# Tuning a minibinder against a sarcosine oxidase gamma subunit

The surface this binder covers is a patch of strands and loops, with a helical edge, on a sarcosine oxidase subunit gamma family protein from Steroidobacteraceae. Every structure and binding outcome here is a computed prediction, with no affinity measurement behind it.

Target: MAEQRIDLDAHPRRAKVRLRLGMSAASEAARLGLPGTLEAKTSAEVTVLSLGPDQWLLVSDQLSSEKLVAMCANQFADVTHHAVDVSAALNCATVQGASTPALLSMGAGVDWSAKCIRTRFAAVAVVAHRHHETSFDIYYDRSLRDYLRQWLDHALRDPLLAHG

Starting 64-residue minibinder: MKIKYFKTIKELREYLKGYKGAQITDDGYLYIKELKEWIKIEDFLDKSEQDKEDFYELQEELNR

Backbone model:
Amino acid sequence: MAEQRIDLDAHPRRAKVRLRLGMSAASEAARLGLPGTLEAKTSAEVTVLSLGPDQWLLVSDQLSSEKLVAMCANQFADVTHHAVDVSAALNCATVQGASTPALLSMGAGVDWSAKCIRTRFAAVAVVAHRHHETSFDIYYDRSLRDYLRQWLDHALRDPLLAHG
Amino acid sequence: MKIKYFKTIKELREYLKGYKGAQITDDGYLYIKELKEWIKIEDFLDKSEQDKEDFYELQEELNR
């Protein structure tokens, strides 16, 4: 009896830190322990999401954003970097269920099989983290919550998704 | 890390003619899996809204 489930305010206490490296250090991302393009790395306490050639998002349910920033300062002390707490700027949505692939395709024409995608979904800039083909975390700008709610409500009433 | 820069979406569209499979960001980056290249539109935030929409339409075309 699985149903399609969307929670636009999931993990409200999750810490989120945006990391940017100077381009010479970014070319060494793998040696520095960072995931490559379209990938994510999960450790015991931190998940790192690739956002672009020189940017990552660090998220944690266990560590505070202050701790994440401090970890970045320590780990990247010898390279040009900038780590910013973005926890208050980003909400996390969870999208789970059998209609997830169809719903995601309605919002963007990207390859949703990647572990991590930074893209526009329903004209909203998002970072998507794929757990399974039917289970995603989607980070989006907090100020766009009401718009995204309305878009999703409309999309979920599509008869094709309801049968699907 | 390889990033190829383009000044206009028209130049980028010509470069990508015949390639498939792109990921796009909202800040003018585009990743082409076939080339294993990041691409950046210079001064993307300063582009007109129509130019930004043309960039997003290019992504849709490449994934079709």
């Amino acid at each position: 009896m699985a149903e399609q489930r969307i929670d636009l305010d999931a993990h409200p206490r999750r810490a989120k830190v945006r990391l940017r490296l100077g381009m010479s250090a970014a070319s060494e991302a793998a040696r520095l322990g960072l995931p490559g393009t379209l990938e994510a790395k999960t450790s015991a306490e931190v998940t790192v999401l690739s956002l672009g050639p020189d940017q990552w998002l660090l998220v944690s349910d266990q560590l505070s954003s202050e701790k994440l920033v401090a970890m970045c300062a320590n780990q990247f002390a010898d390279v040009t970097h900038h780590a910013v707490d973005v926890s208050a700027a980003l909400n996390c949505a969870t999208v789970q269920g059998a209609s997830t692939p169809a719903l995601l395709s309605m919002g963007a024409g990207v390859d949703w099989s990647a572990k991590c995608i930074r893209t526009r979904f329903a004209a909203v800039a998002v970072v998507a983290h794929r757990h399974h083909e039917t289970s995603f975390d989607i980070y989006y700008d907090r100020s766009l919550r009401d718009y995204l709610r309305q878009w999703l409500d409309h999309a979920l009433r599509d008869p094709l998704l309801a049968h699907g | 890390m390889k990033i190829k820069y383009f000044k206009t979406i028209k130049e980028l569209r010509e470069y990508l003619k015949g390639y498939k499979g792109a990921q796009i960001t909202d800040d003018g980056y585009l990743y082409i899996k076939e080339l294993k290249e990041w691409i950046k539109i210079e001064d993307f935030l300063d582009k007109s809204e129509q130019d930004k929409e043309d960039f997003y339409e290019l992504q849709e075309e490449l994934n079709r």

Each mutant is made from the best design so far and compared with it. Mutations always refer to the binder.

## Mutant 1

Q: Is I3V/Q23L/I24V going to bind the target worse?

A: No, it is predicted to bind far better, and becomes the best design so far. On binder strand 2, L23 trades glutamine's contact with target L38 for V110 and T119, keeping I117. Leucine plausibly suits these largely nonpolar neighbours. V24 rests against target R120 and forms a backbone-to-backbone hydrogen bond with it, where isoleucine only grazed it. Loop residue V3 keeps target P53 but loses M23. No single mutation can claim the gain.

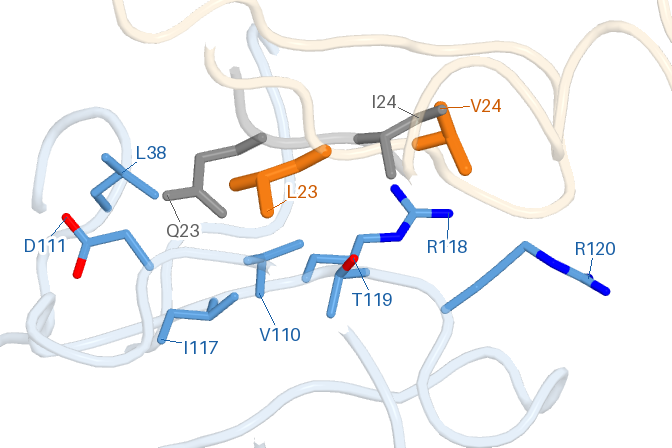
Q23L/I24V near target V110, I117, T119 and R120, with old side chains gray, new ones orange and target residues blue. The close-ups each come from a single predicted structure, whose polar contacts are dashed; the text follows the consensus of the predictions, so the two can differ.

## Mutant 2

Q: How does V3A/L23I/Q59D rate as a modification?

A: Very harmful, the prediction says. On binder helix 2, Q59 touched target V110 and hydrogen-bonded to T119 and the R120 backbone. Aspartate, shorter and unable to donate hydrogen bonds, only brushes R120. Binder A3 loses target P53, and I23 swaps target V110 for L38.

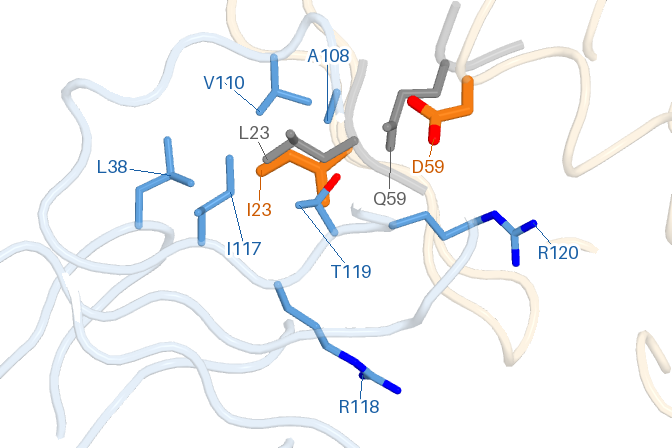
L23I/Q59D among target L38, V110, T119 and R120.

## Mutant 3

Q: Is V3A/A22L/D27I a gain or a loss for binding?

A: Seemingly a large loss, as modelled. Binder loop residue D27 formed a salt bridge with target R118, whereas uncharged isoleucine lies against target Q55. A3 again loses target P53, and L22 on strand 2 skims target V110 just as alanine did.

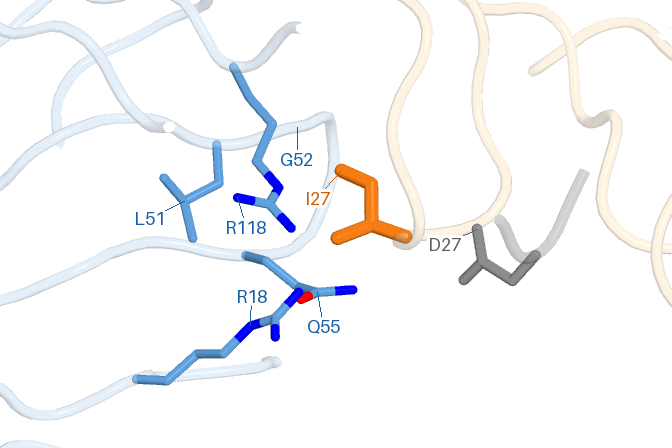
D27I near target Q55 and R118, with the old binder laid onto the new pose.

## Mutant 4

Q: Does W38A/Y56M/N63H improve recognition of the target?

A: No, predicted recognition worsens sharply. W38, on binder strand 4, covered target T37, G52 and P53 and hydrogen-bonded to T37. On helix 2, Y56 met target R120, and N63 met G109 and V110. Losing the big tryptophan ring could be costly, but the mutant cannot be placed reliably, so its contacts are unknown.

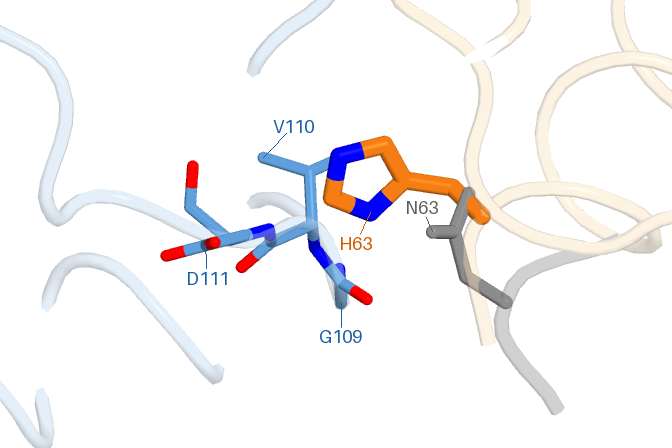
N63H near target G109 and V110, with the mutant laid onto the earlier design's pose.

## Mutant 5

Q: What is the impact of T25D/D27Q/Y56F on binding strength?

A: Predicted strength decreases greatly. D25 on strand 2 still touches target R118 but makes no salt bridge to replace the one that neutral Q27 gives up. F56 keeps its contact with target R120, while binder V24 no longer rests against it.

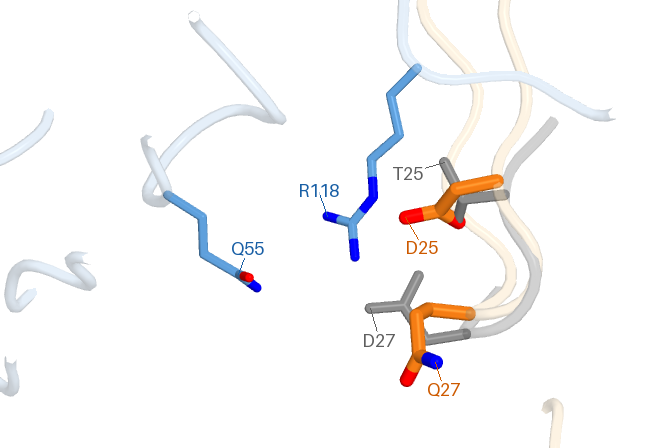
T25D/D27Q beside target Q55 and R118.

## Mutant 6

Q: Is M1I/L23I/N63V going to bind worse?

A: Yes, it is expected to bind worse. I1, in the binder's opening loop, keeps target P53, and I23 keeps all of leucine's partners. V63 retains target G109 but loses V110. That suggests a poorer fit for helix 2, though the contacts explain little.

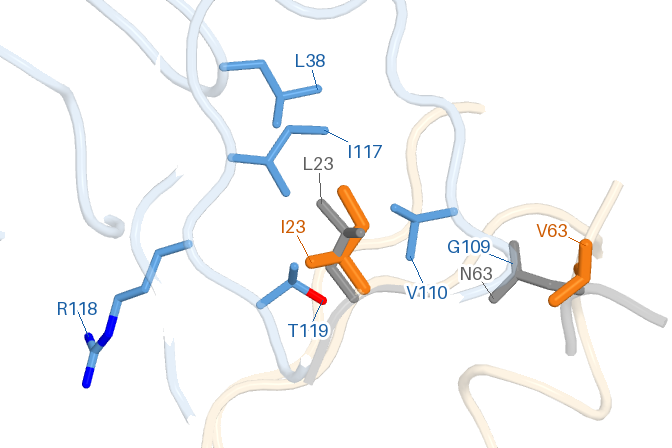
L23I/N63V near target G109, V110, I117 and T119.

## Mutant 7

Q: How does Y29Q/K33I/Y56H rate?

A: Very harmful, most likely, going by the prediction. On binder strand 3, Y29 lay against target P53, a favourable pairing of aromatic and proline rings. Glutamine only grazes that area. Loop residue I33 lacks lysine's salt bridge to target D111. H56 still meets target R120, but binder L23 slips off target V110 and I117.

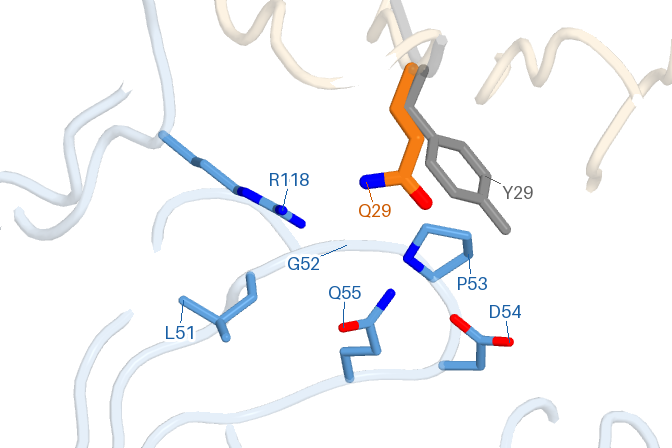
Y29Q beside target G52, P53, D54 and Q55.

## Mutant 8

Q: Is M1F/K33A/Y56I a gain or a loss?

A: A large predicted loss, despite some new contacts. F1 reaches beyond target P53 to the helical residues M23, A26 and S27. A33 drops the bridge to target D111, and I56 stays against target R120. Meanwhile, binder V3 loses target P53 and D27 loses its bridge to R118, suggesting that the interface has shifted.

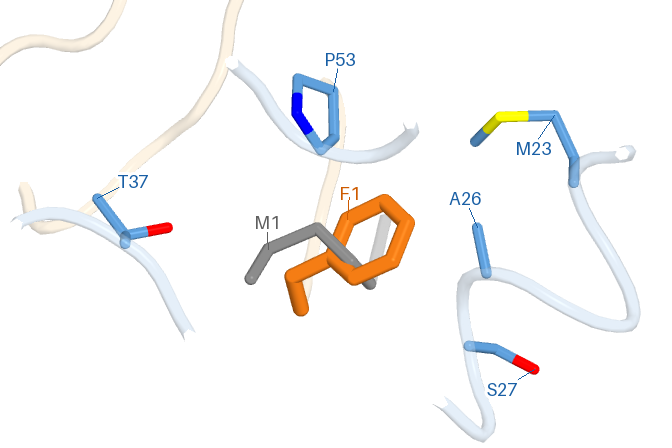
M1F beside target M23, A26, S27 and P53.

## Mutant 9

Q: Does L23R/V24A/Q59K improve recognition?

A: No, modelled recognition is far worse, and no dependable pose emerges. The mutations remove the leucine beside target I117, trim the valine beside R120 and replace the hydrogen-bonding glutamine. Adding positive charges near target R118 and R120 may also hurt.

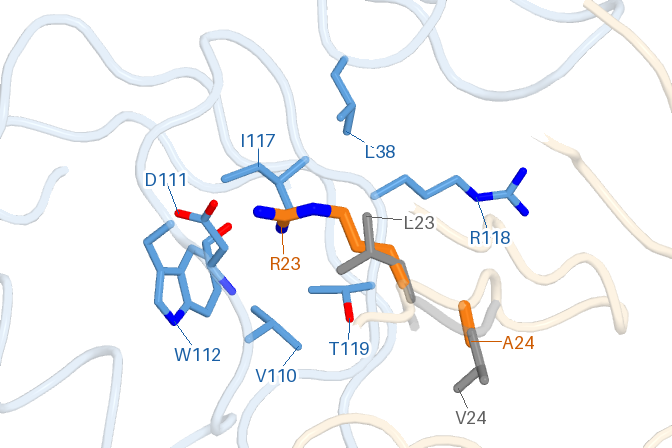
L23R/V24A near target V110, I117 and T119, with the mutant laid onto the earlier design's pose.

## Mutant 10

Q: What does D27E/K33R/Y56R do to binding strength?

A: Computed strength decreases steeply. R56 replaces tyrosine with a positive charge close to target R120, which probably repels it. E27 leaves target R118 for a salt bridge with R20 and a hydrogen bond to Q55. R33 keeps the bridge to target D111 and adds contact with L38.

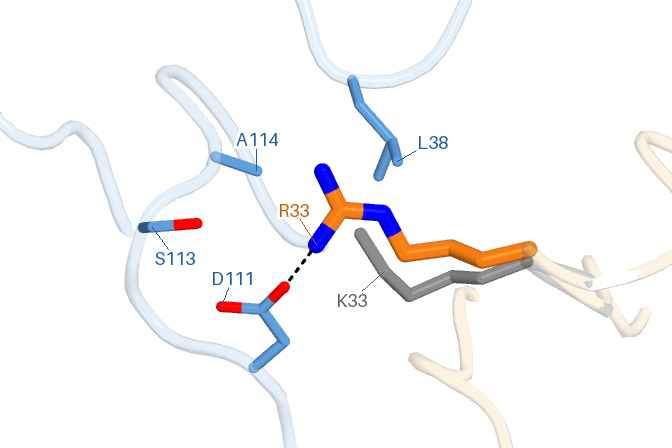
K33R near target L38 and D111.

## Mutant 11

Q: Is I32S/K33I/L45E going to bind worse?

A: No, it is predicted to bind better, and all these mutations carry forward into the new best design so far. I33 gives up the bridge to target D111 and only brushes L38, so that bridge appears dispensable. Binder positions 32 (strand 3) and 45 (a loop) have no lasting target contact before or after. The contacts do not explain the gain.

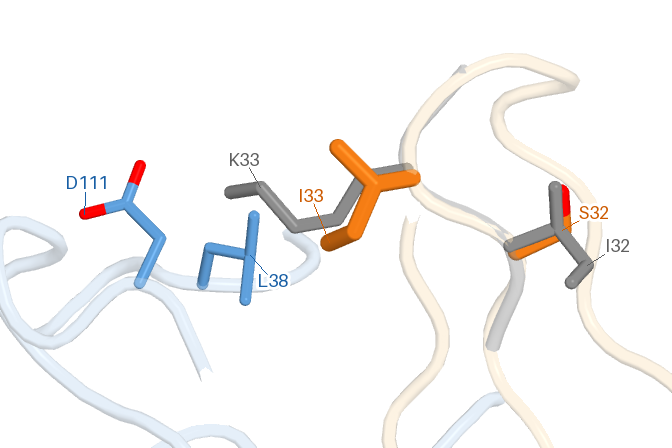
K33I/I32S near target L38 and D111.

## Mutant 12

Q: How does D26F/D27Y/N63A rate?

A: Very harmful in the prediction. Loop residue F26 keeps aspartate's contact with target A125 and adds R118, but Y27 only grazes R118, losing the salt bridge. The loop thus sheds its negative charge beside an arginine. A63 loses target G109, and binder V24 parts from target R120.

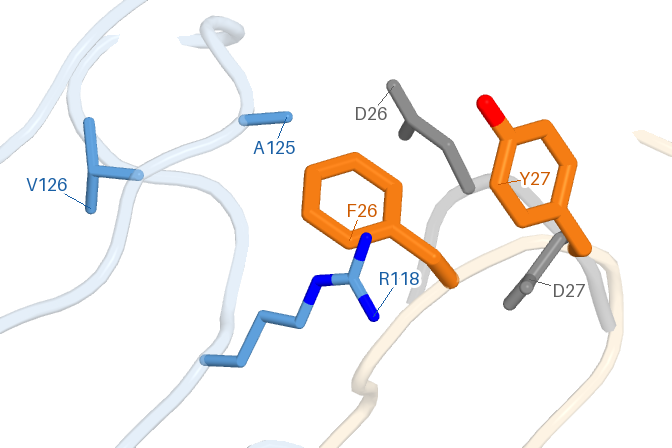
D26F/D27Y near target R118 and A125, with the old binder laid onto the new pose.

## Mutant 13

Q: Is A22F/L23V/Y29F a gain or a loss?

A: Seemingly a heavy loss, as computed. Shorter V23 keeps target V110 and I117 but misses T119, and binder V24 loses its hold on target R120. F29 preserves the contact with target P53, while F22, for all its bulk, still only skims target V110.

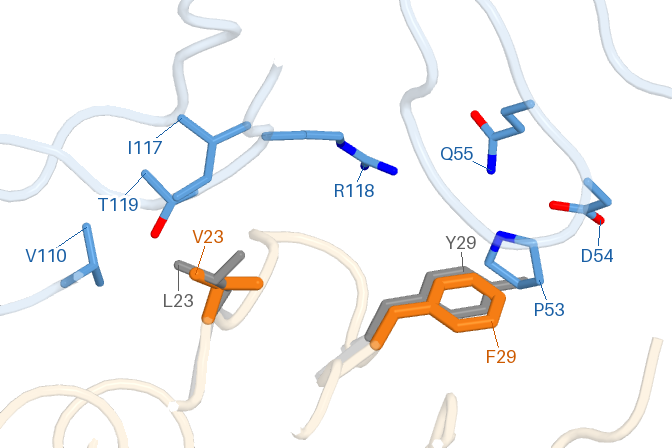
L23V/Y29F near target P53, V110, I117 and T119.

## Mutant 14

Q: Does L23T/Y29W/Y56F improve recognition?

A: No, predicted recognition is about the same, so the best design so far stands. T23 keeps all of leucine's partners, W29 meets target P53 and F56 meets target R120. Binder V3 loses target P53 and V24 loses its backbone hydrogen bond. Possibly in compensation, D27 gains a hydrogen bond to target Q55, and Q59 settles against R120.

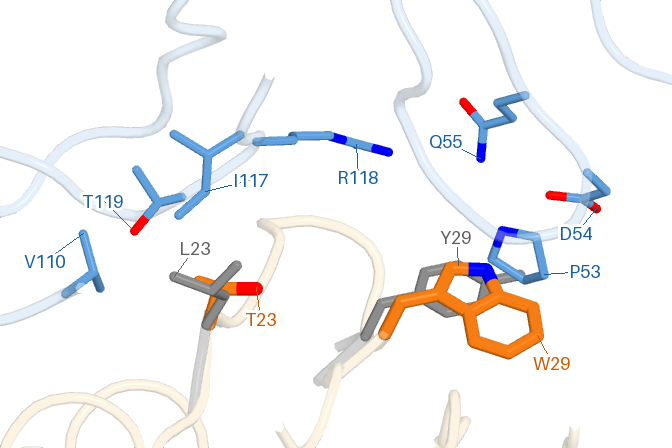
L23T/Y29W near target P53, V110, I117 and T119.

## Mutant 15

Q: What is the impact of V3I/V24I/E37K on binding strength?

A: Predicted strength decreases. I3 regains target M23 alongside P53, and I24 keeps valine's contact and backbone hydrogen bond with target R120. Binder position 37, on strand 4, reverses charge but has no persistent target contact either way. The contacts leave this decline unexplained.

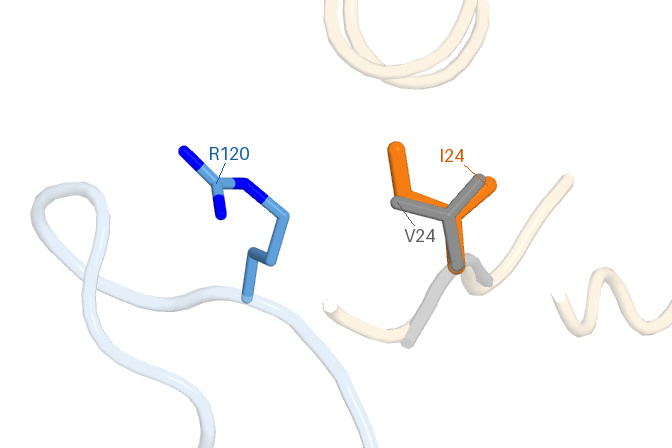
V24I beside target R120.

## Mutant 16

Q: Is M1F/V3I/D27E going to bind worse?

A: Yes, worse, according to the prediction. F1 adds target S27 and I3 adds target M23, both keeping P53. E27 holds the bridge to target R118 and adds a hydrogen bond to Q55. These extra contacts bring no advantage, and they do not reveal what costs the mutant.

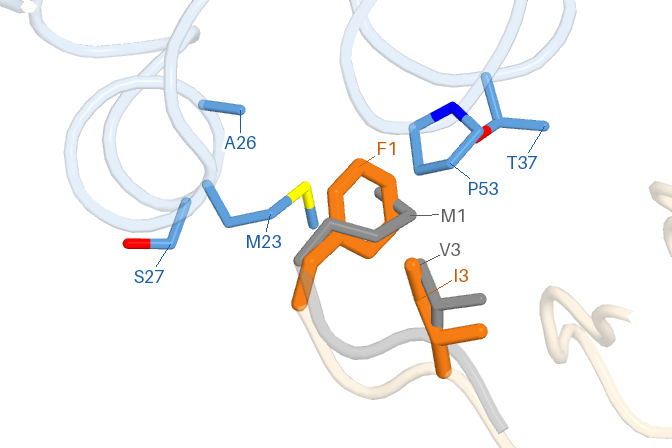
M1F/V3I near target M23, S27 and P53.

## Mutant 17

Q: How does D26H/Y29F/Y31K rate?

A: Most likely very harmful, with no convincing predicted pose. On binder strand 3, Y31 covered target T37 and L38, a surface that charged lysine may suit poorly. D26 touched target A125 and Y29 touched P53, but where their replacements sit is unknown.

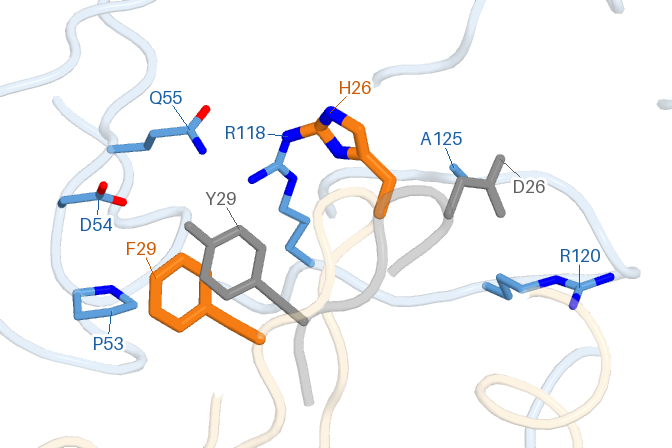
D26H/Y29F near target P53, R118 and A125.

## Mutant 18

Q: Is Y31L/Y56H/Q59V a gain or a loss?

A: A large predicted loss. L31 still meets target T37 and L38, and H56 still meets R120. V59, however, has no polar group and loses all of glutamine's contacts, a plausible source of the drop. Binder V24 also loses its backbone hydrogen bond, and N63 loses target V110.

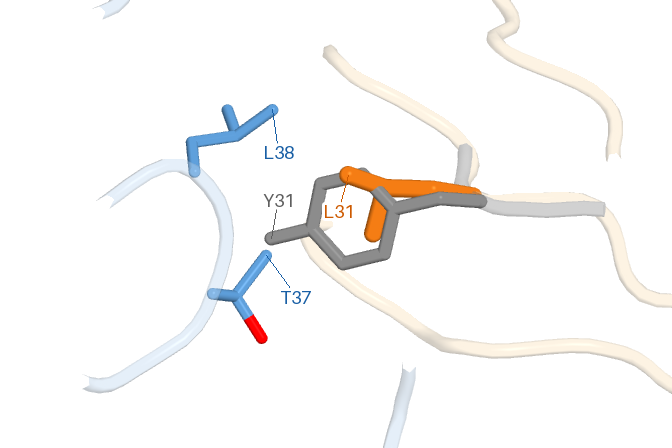
Y31L beside target T37 and L38.

## What this target wants

The best design overall is mutant 11, carrying I3V/Q23L/I24V and I32S/K33I/L45E. It has a confidently modelled interface and is predicted to bind far better than the start.

Final sequence: MKVKYFKTIKELREYLKGYKGALVTDDGYLYSIELKEWIKIEDFEDKSEQDKEDFYELQEELNR

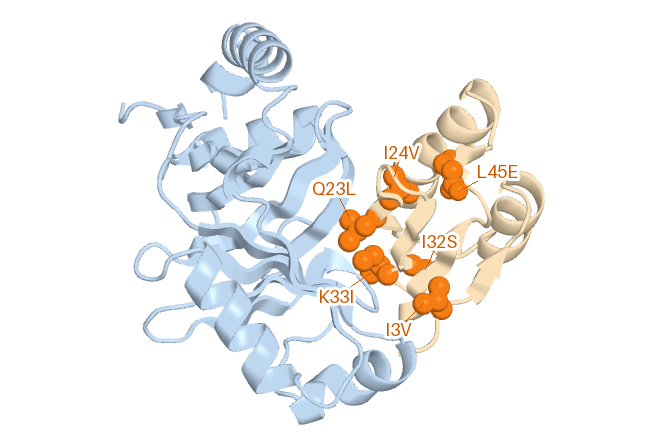
The final complex, with the target pale blue, the binder pale orange and side chains that differ from the start as orange spheres.

Because mutations came in groups, preferences at individual positions are inferences. Along the target's strand from I117 to R120, the predictions favor an uncharged side chain at binder position 23 that reaches V110, I117 and T119. Leucine serves, and threonine is tolerated in one combination. Next door, they favor V24 against target R120, then T25 and the acidic D27 at target R118. Every mutant replacing D27 fares worse, even with glutamate.

On binder helix 2, they favor Q59 hydrogen-bonding to target T119 and the R120 backbone, an aromatic ring such as Y56 against R120, and N63 beside target G109 and V110. Around target T37, L38 and P53, they favor the binder's aromatic Y29, Y31 and W38, with M1 and V3 at the edge.

The predictions argue against positive charge facing the target's arginines, against giving up Q59's hydrogen bonds and against stripping away those rings. They show no benefit from extra bulk at binder positions 1, 3 or 22, and no need for a salt bridge to target D111.